Changing a minibinder against a Lachnospiraceae HPt domain

The target is an HPt domain-containing protein from Lachnospiraceae.

Target sequence: MSMVDELKELGANVDEAMQRFMNNAALYEKMLKKLPNMMKGKQVMEAIETGNIDGAIEIAHTLKGVLGNLSITPLYEAYTDIVALLRQNDMEKAKSILENSFPVEEKVAACIEKYQ

Starting binder sequence: QEESESEEKEELREEIVEVFLMYFDAEFEEDFAAFLAKLENVGLEKAKEIFDIIKRISKESEDKKKESLEEFLKEFQ

Structure prediction before any mutation:
Amino acid sequence: MSMVDELKELGANVDEAMQRFMNNAALYEKMLKKLPNMMKGKQVMEAIETGNIDGAIEIAHTLKGVLGNLSITPLYEAYTDIVALLRQNDMEKAKSILENSFPVEEKVAACIEKYQ
Amino acid sequence: QEESESEEKEELREEIVEVFLMYFDAEFEEDFAAFLAKLENVGLEKAKEIFDIIKRISKESEDKKKESLEEFLKEFQ
Repeated sequence: MSMVDELKELGANVDEAMQRFMNNAALYEKMLKKLPNMMKGKQVMEAIETGNIDGAIEIAHTLKGVLGNLSITPLYEAYTDIVALLRQNDMEKAKSILENSFPVEEKVAACIEKYQ
Repeated sequence: QEESESEEKEELREEIVEVFLMYFDAEFEEDFAAFLAKLENVGLEKAKEIFDIIKRISKESEDKKKESLEEFLKEFQ
């Protein structure tokens, strides 16, 4: 099983990614390997908990963008919701979604790290 | 040789894509695909020019990035 096959089982929309990356699987995989260094869900939580809401929004919005560009759909959807909720000042719902996303975030990172 | 130039162009493409992933969010999906398609058809020197332009745009404010990228794509041909 390849890294991409495992990520597909975790919810990655590989067909979307291949369309976006012009069927350049090697390029997609190289960019995926950068993703663990970009995954900052814990930093988003820390920023919320210390009252740095503007910082939390900035980090979460960047993660939403990267996850969407790499077609990691379940995390993209979670961070889309998180950004919207933080902008509405609904910290408790944002934190709940963020906490619920950590297991998937950890599985995605662990999958990619296995192939480094 | 041709292999060396092809490898350099591919490495540059990867750097451009990384900048795009880091600094341009997913709402630019259609722009991203059009951008990659155009990069496929340019030579190494044009790709270097494009890299400099994308790095410059990536440093702009979020609202300005969208305008600048769309303007660049219209002119990029």

However plausible they look, all structures and binding effects here are computed predictions, not measurements.

Q: Trial 1 makes the change A26P in the binder's loop, where Ala26 rests against the target's Gly68. What does proline do here?

A: Predicted affinity rises, and this becomes the best design so far. Pro26 keeps the contact with Gly68 and also reaches the target's Asn69 and Tyr76. Nearby, binder Leu21 gains a backbone hydrogen bond with target Val66, and binder Met22 meets target Thr62. The proline ring probably both adds packing surface and stiffens the loop.

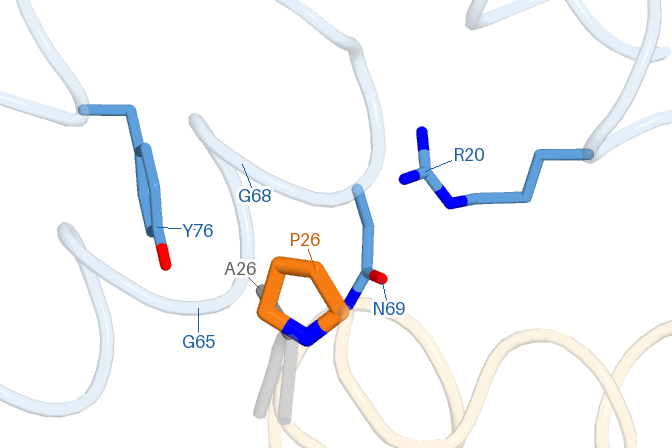
A26P near target Gly68, Asn69 and Tyr76, with the old side chain in gray, the new one in orange and target residues in blue. The close-ups each come from a single predicted structure, whose polar contacts are dashed; a bond that most other predictions lack is treated as absent in the text.

Q: Trial 2 is E14D+A37K+D63S. Binder Glu14 lies against target Lys30 and Met31, forming a salt bridge with the lysine. Binder Ala37 grazes target Met22, and Asp63 has no lasting contact. How does the combination fare?

A: It raises predicted affinity, so all three changes are kept. The shorter Asp14 preserves the packing and the salt bridge, Lys37 lies more fully against target Met22, and Ser63 stays off the interface. Binder Met22 loses touch with target Met38. The long lysine stem may help by covering nonpolar surface, but no single change can be credited.

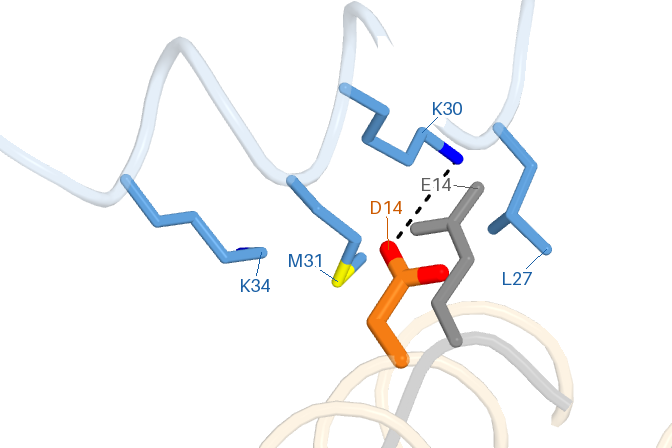
E14D beside target Lys30 and Met31.

Q: Trial 3 shortens two binder side chains with E18D+L36A. Glu18 touches target Lys34 and Met38, with a salt bridge to Lys34, while Leu36 touches target Met22 and Leu27. What follows?

A: Predicted affinity falls sharply, and neither change is kept. No reliable bound structure emerges, so there are no new contacts to read. Alanine may leave a gap in the nonpolar packing, or aspartate may suit position 18 poorly.

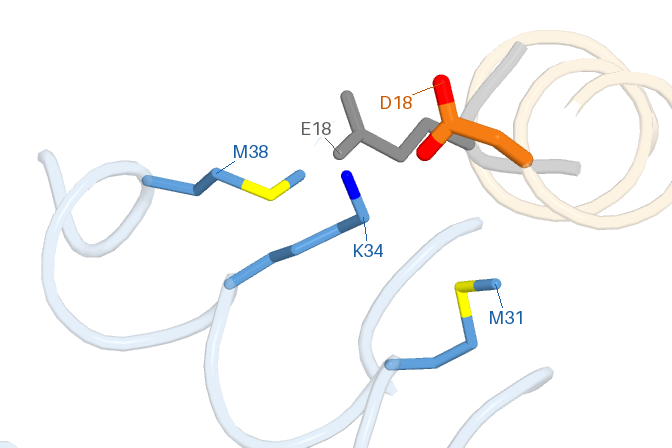
E18D with target Met31, Lys34 and Met38.

Q: Trial 4, D14L+E18T, replaces the binder's acidic partners for target Lys30 and Lys34, which also touch target Met31 and Met38 respectively. What is the effect?

A: There is a large fall in predicted affinity, and the pair is dropped. Leu14 still lies against Lys30 and Met31, but Thr18 only brushes Met31, Lys34 and Met38. Binder Met22 regains target Met38. Both salt bridges are gone and position 18 is loosely packed, and either loss could contribute.

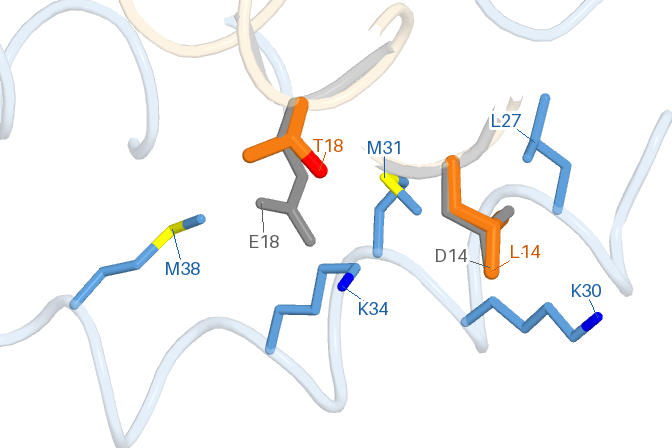
D14L+E18T facing target Lys30, Met31, Lys34 and Met38.

Q: Trial 5 is D14F+L21M. Binder Asp14 pairs with target Lys30 and touches Met31. Binder Leu21 sits among target Phe21, Met31, Asn69 and Leu70, and its backbone hydrogen-bonds to Val66 and Asn69. How do these nonpolar replacements do?

A: Predicted affinity falls steeply, leaving the best design so far unchanged. Phe14 spreads over target Leu27, Lys30 and Met31, but Lys30 loses its salt bridges to both position 14 and binder Glu10. The new Met21 keeps only Met31, Leu70 and the bond to Asn69. Extra nonpolar contact may be a poor trade for the charge pairing.

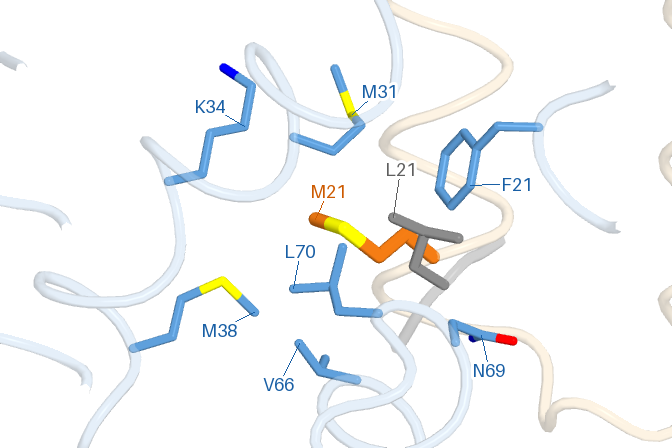
L21M among target Phe21, Met31, Val66, Asn69 and Leu70.

Q: Trial 6 is L21M+K38V. Binder Leu21 has the contacts just described, and binder Lys38 has no steady partner on the target. What happens with this pairing?

A: Predicted affinity rises, and both changes carry forward. Met21 fits against target Met31, Val66, Asn69 and Leu70 with both backbone hydrogen bonds intact, and binder Met22 recovers target Met38. Val38 stays clear of the target. Flexible methionine appears to suit this largely nonpolar pocket, which points to D14F as the likelier problem in trial 5, though the gain here may belong to either change.

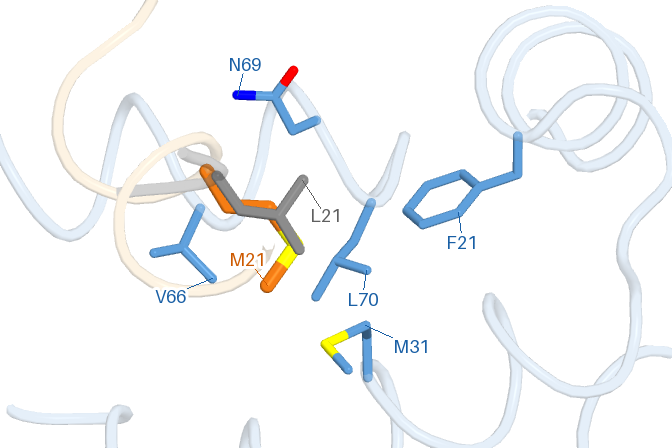
L21M in the pocket of target Met31, Val66, Asn69 and Leu70.

Q: Trial 7 makes E18V alone. Binder Glu18 lies along target Lys34 and forms a salt bridge with it. How much does that charge matter?

A: Predicted affinity is about the same, and the change is not adopted. Val18 still touches Lys34, while binder Lys37 makes contact with target Met22. This salt bridge seems dispensable, perhaps because packing against the lysine's hydrocarbon stem serves equally well.

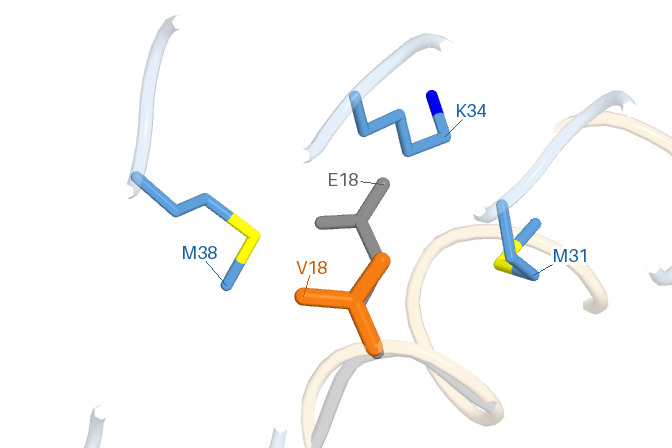
E18V next to target Lys34.

Q: Trial 8 is D14K+P26I. Binder Asp14 engages target Lys30 and Met31, and Pro26 covers target Gly68, Asn69 and Tyr76. What is the result?

A: A steep fall in predicted affinity rules out this pair, and the modelled complex is too uncertain to show contacts. Lys14 would probably repel target Lys30, and isoleucine lacks proline's grip on the backbone. Their separate effects are unknown.

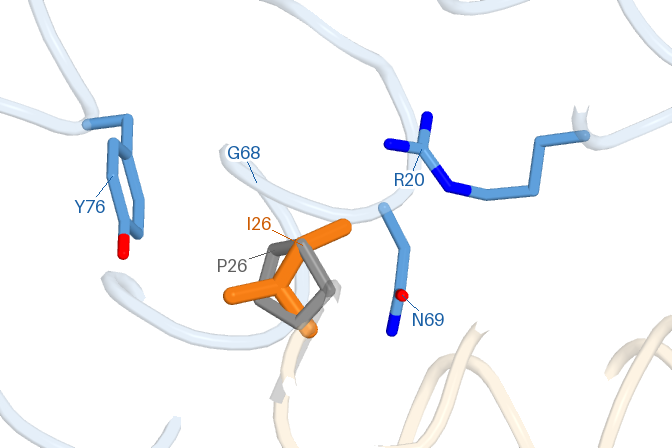
P26I near target Gly68, Asn69 and Tyr76.

Q: Trial 9, D14E+A33W, restores the starting residue opposite target Lys30 and Met31 and enlarges binder Ala33, which touches target Met22. How does the design respond?

A: Its predicted affinity falls a long way, and it is set aside. Trp33 touches target Arg20 and Met22, and Glu14 keeps its salt bridge but loses Met31. Binder Glu62 meets target His61, while the links from binder Glu10 to target Lys30 and binder Met22 to target Thr62 disappear. These scattered shifts suggest that the bulky tryptophan displaces the binder, although it is not tested alone.

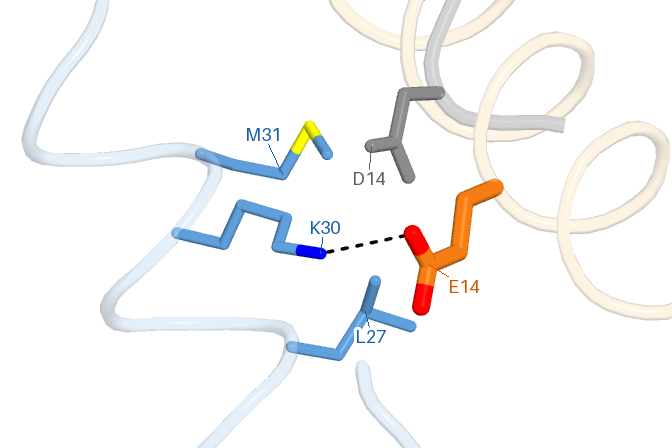
D14E with target Leu27, Lys30 and Met31.

Q: Trial 10 is F72A, in the binder's fourth helix, where Phe72 makes no sustained contact with the target. Does it make a difference?

A: Predicted affinity rises, and F72A joins the best design so far. Ala72 does not reach the target either, so contacts do not explain the gain. An effect on how the binder's own helices settle is possible.

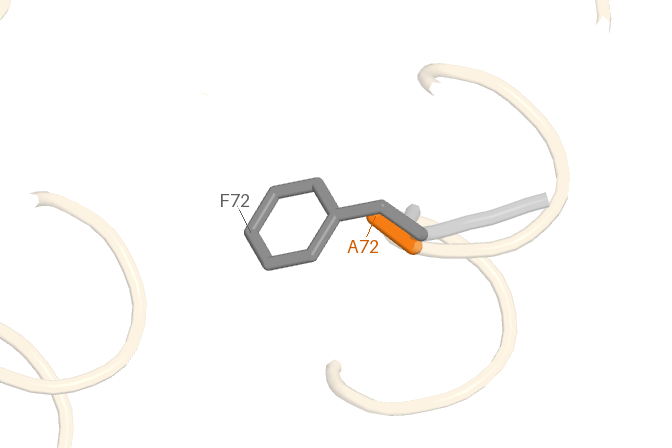
F72A, with no target residue close enough to draw.

Q: Trial 11 is R13H+L36Y. Binder Arg13 and Leu36 both touch target Leu27, and the arginine sits near the like charge of target Lys30. What comes of replacing them?

A: Predicted affinity holds roughly level, and the changes are left behind. His13 leaves the interface, while Tyr36 covers target Met22 as well as Leu27. Binder Phe32 trades target Arg20 for Met22. Lost packing may offset any relief from repulsion, and position 36 appears to have room for an aromatic ring.

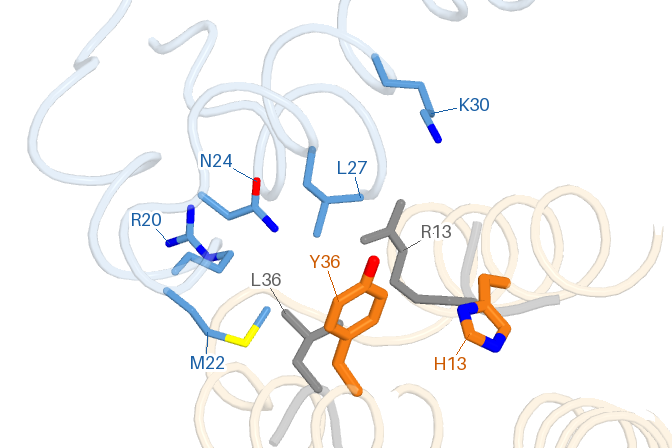
R13H+L36Y near target Met22, Leu27 and Lys30.

Q: Trial 12 brings in small polar residues with M22N+P26S. Binder Met22 lies against target Met38, Thr62 and Val66, and Pro26 against target Gly68 and Tyr76. How do they compare?

A: Predicted affinity falls heavily, so methionine and proline stay. Asn22 only skims its three neighbours, and Ser26 retains just Gly68. Binder Met21 gains target Met38 but stops packing against Asn69. Both sites lose nonpolar coverage, and the loop may also loosen.

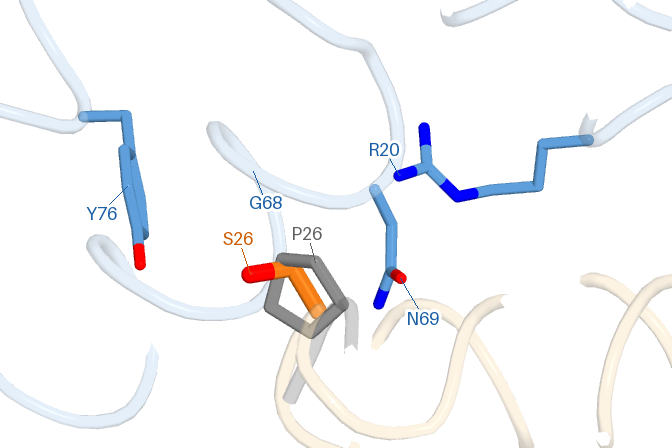
P26S with target Gly68, Asn69 and Tyr76.

Q: Trial 13 is R13W+M21V+K37N. Binder Arg13 touches target Leu27, Lys37 touches target Met22, and Met21 fills the pocket of target Met31, Val66, Asn69 and Leu70. Where does this lead?

A: Predicted affinity falls, and none of the three is kept. Trp13 reaches target Met22, while Asn37 loses its contact. Val21 touches target Phe21 and most of the pocket, but gives up both the packing and the hydrogen bond with Val66. Binder Glu10 also loses its salt bridge to target Lys30. Short, branched valine may seat the helix less well, though the other changes could share responsibility.

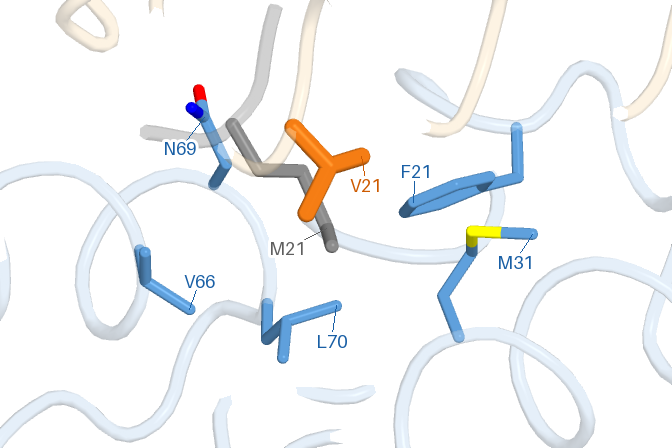
M21V among target Phe21, Met31, Val66, Asn69 and Leu70.

Q: Trial 14 is M21L+Y23K+N41K. Binder Met21 occupies that same pocket, Tyr23 grazes target Thr62, and Asn41 has no steady target contact. What do these changes bring?

A: Little moves in predicted affinity, and the best design so far stands. Leu21 keeps both backbone hydrogen bonds and touches target Met31, Asn69 and Leu70, while neither lysine engages the target. Leucine and methionine both seem to serve in this pocket.

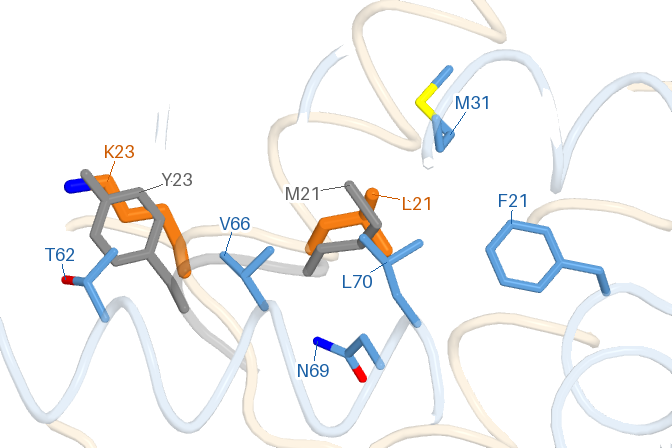
M21L+Y23K near target Met31, Thr62, Val66, Asn69 and Leu70.

Q: Trial 15 makes F24L in the binder's loop. Phe24 meets the target only through a backbone hydrogen bond to Asn69. Does its side chain matter?

A: Predicted affinity falls, so Phe24 remains. Leu24 makes the same hydrogen bond, and the contacts offer no explanation. The ring may support the loop from within the binder.

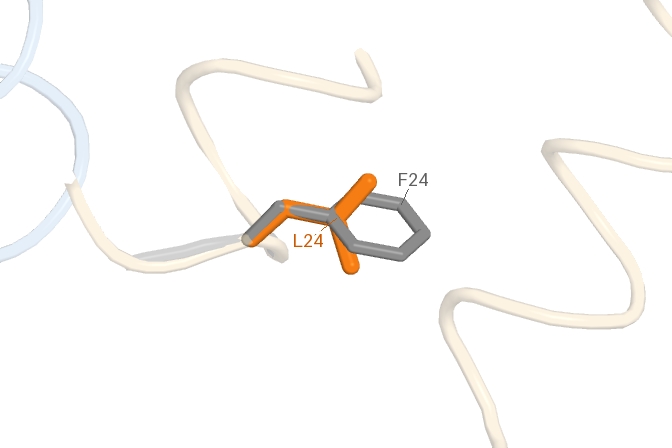
F24L, with no target residue near enough to be shown.

Q: Trial 16 is E18V+I54V. Binder Glu18 forms its salt bridge while lying against target Lys34, and Ile54, in the third helix, is off the interface. How do the two valines fare?

A: Together they raise predicted affinity, and both are adopted. Val18 touches Lys34, and Val54 makes no target contact. Since E18V alone is neutral in trial 7, the gain may come from I54V or from the combination, now alongside Ala72. The contacts do not account for it.

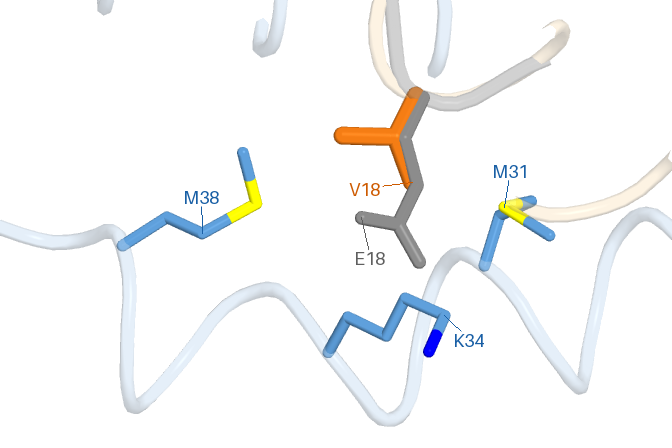
E18V alongside target Lys34.

Q: Trial 17 is M22W, at the binder position that touches target Met38, Thr62 and Val66. What does a larger nonpolar side chain do?

A: Predicted affinity falls, and the change is discarded. Trp22 keeps Met38 and Val66 but loses Thr62. Its neighbour, binder Met21, gains target Phe21 but loses Met31 and both its packing and hydrogen bond with Val66. The rigid ring probably pushes this end of the helix out of place.

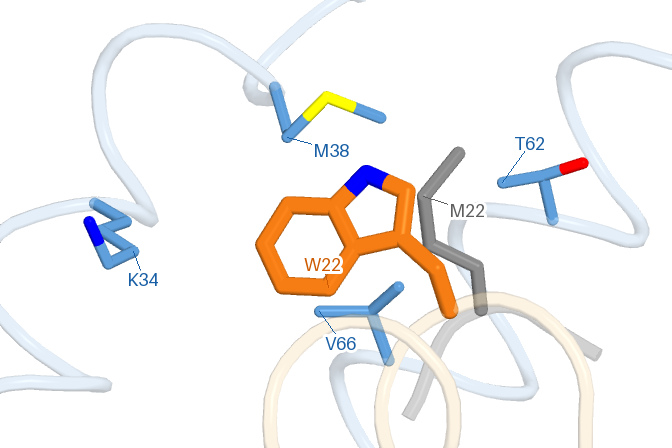
M22W with target Met38, Thr62 and Val66.

The best design overall comes from trial 16 and carries E14D+E18V+L21M+A26P+A37K+K38V+I54V+D63S+F72A. Its predicted affinity is far above the starting binder's, and its interface is modelled with confidence.

Final binder sequence: QEESESEEKEELRDEIVVVFMMYFDPEFEEDFAAFLKVLENVGLEKAKEIFDIVKRISKESESKKKESLEEALKEFQ

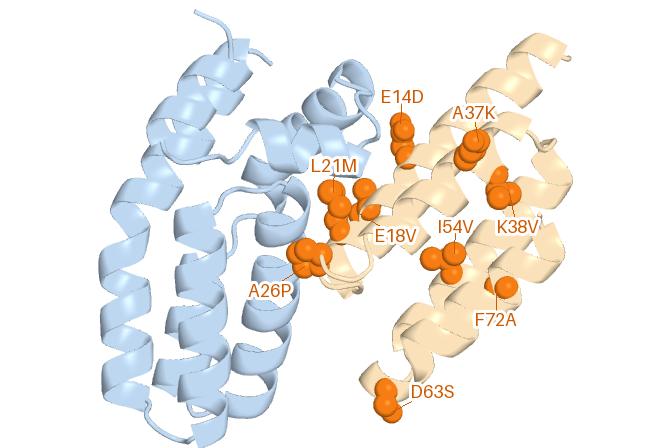
The whole final complex, with the target in pale blue, the binder in pale orange and side chains that differ from the start as orange spheres.

At the centre of the interface, the predictions favor methionine or leucine at binder position 21, against target Met31, Asn69 and Leu70, and methionine at 22, against target Met38, Thr62 and Val66. They favor proline at 26, over target Gly68, Asn69 and Tyr76, and phenylalanine over leucine at 24. The backbone here should keep its hydrogen bonds to target Val66 and Asn69.

Target Lys30 appears to want acidic partners, supplied by binder Glu10 and Asp14, whereas target Lys34 accepts valine at 18. Binder Val17 and Leu36 cover target Leu27, and Ala33 meets target Met22. Binder Glu29 and Phe32 hold target Arg20 in the final model, though neither is tested.

The predictions argue against tryptophan at 22 and leucine at 24. Less firmly, since these changes come in combinations, they discourage removing the acid at 14, aspartate or threonine at 18, valine at 21, small polar residues at 22, replacing Pro26, tryptophan at 33 and alanine at 36. Positions away from the target also deserve attention, as the predicted gain from alanine at 72 shows.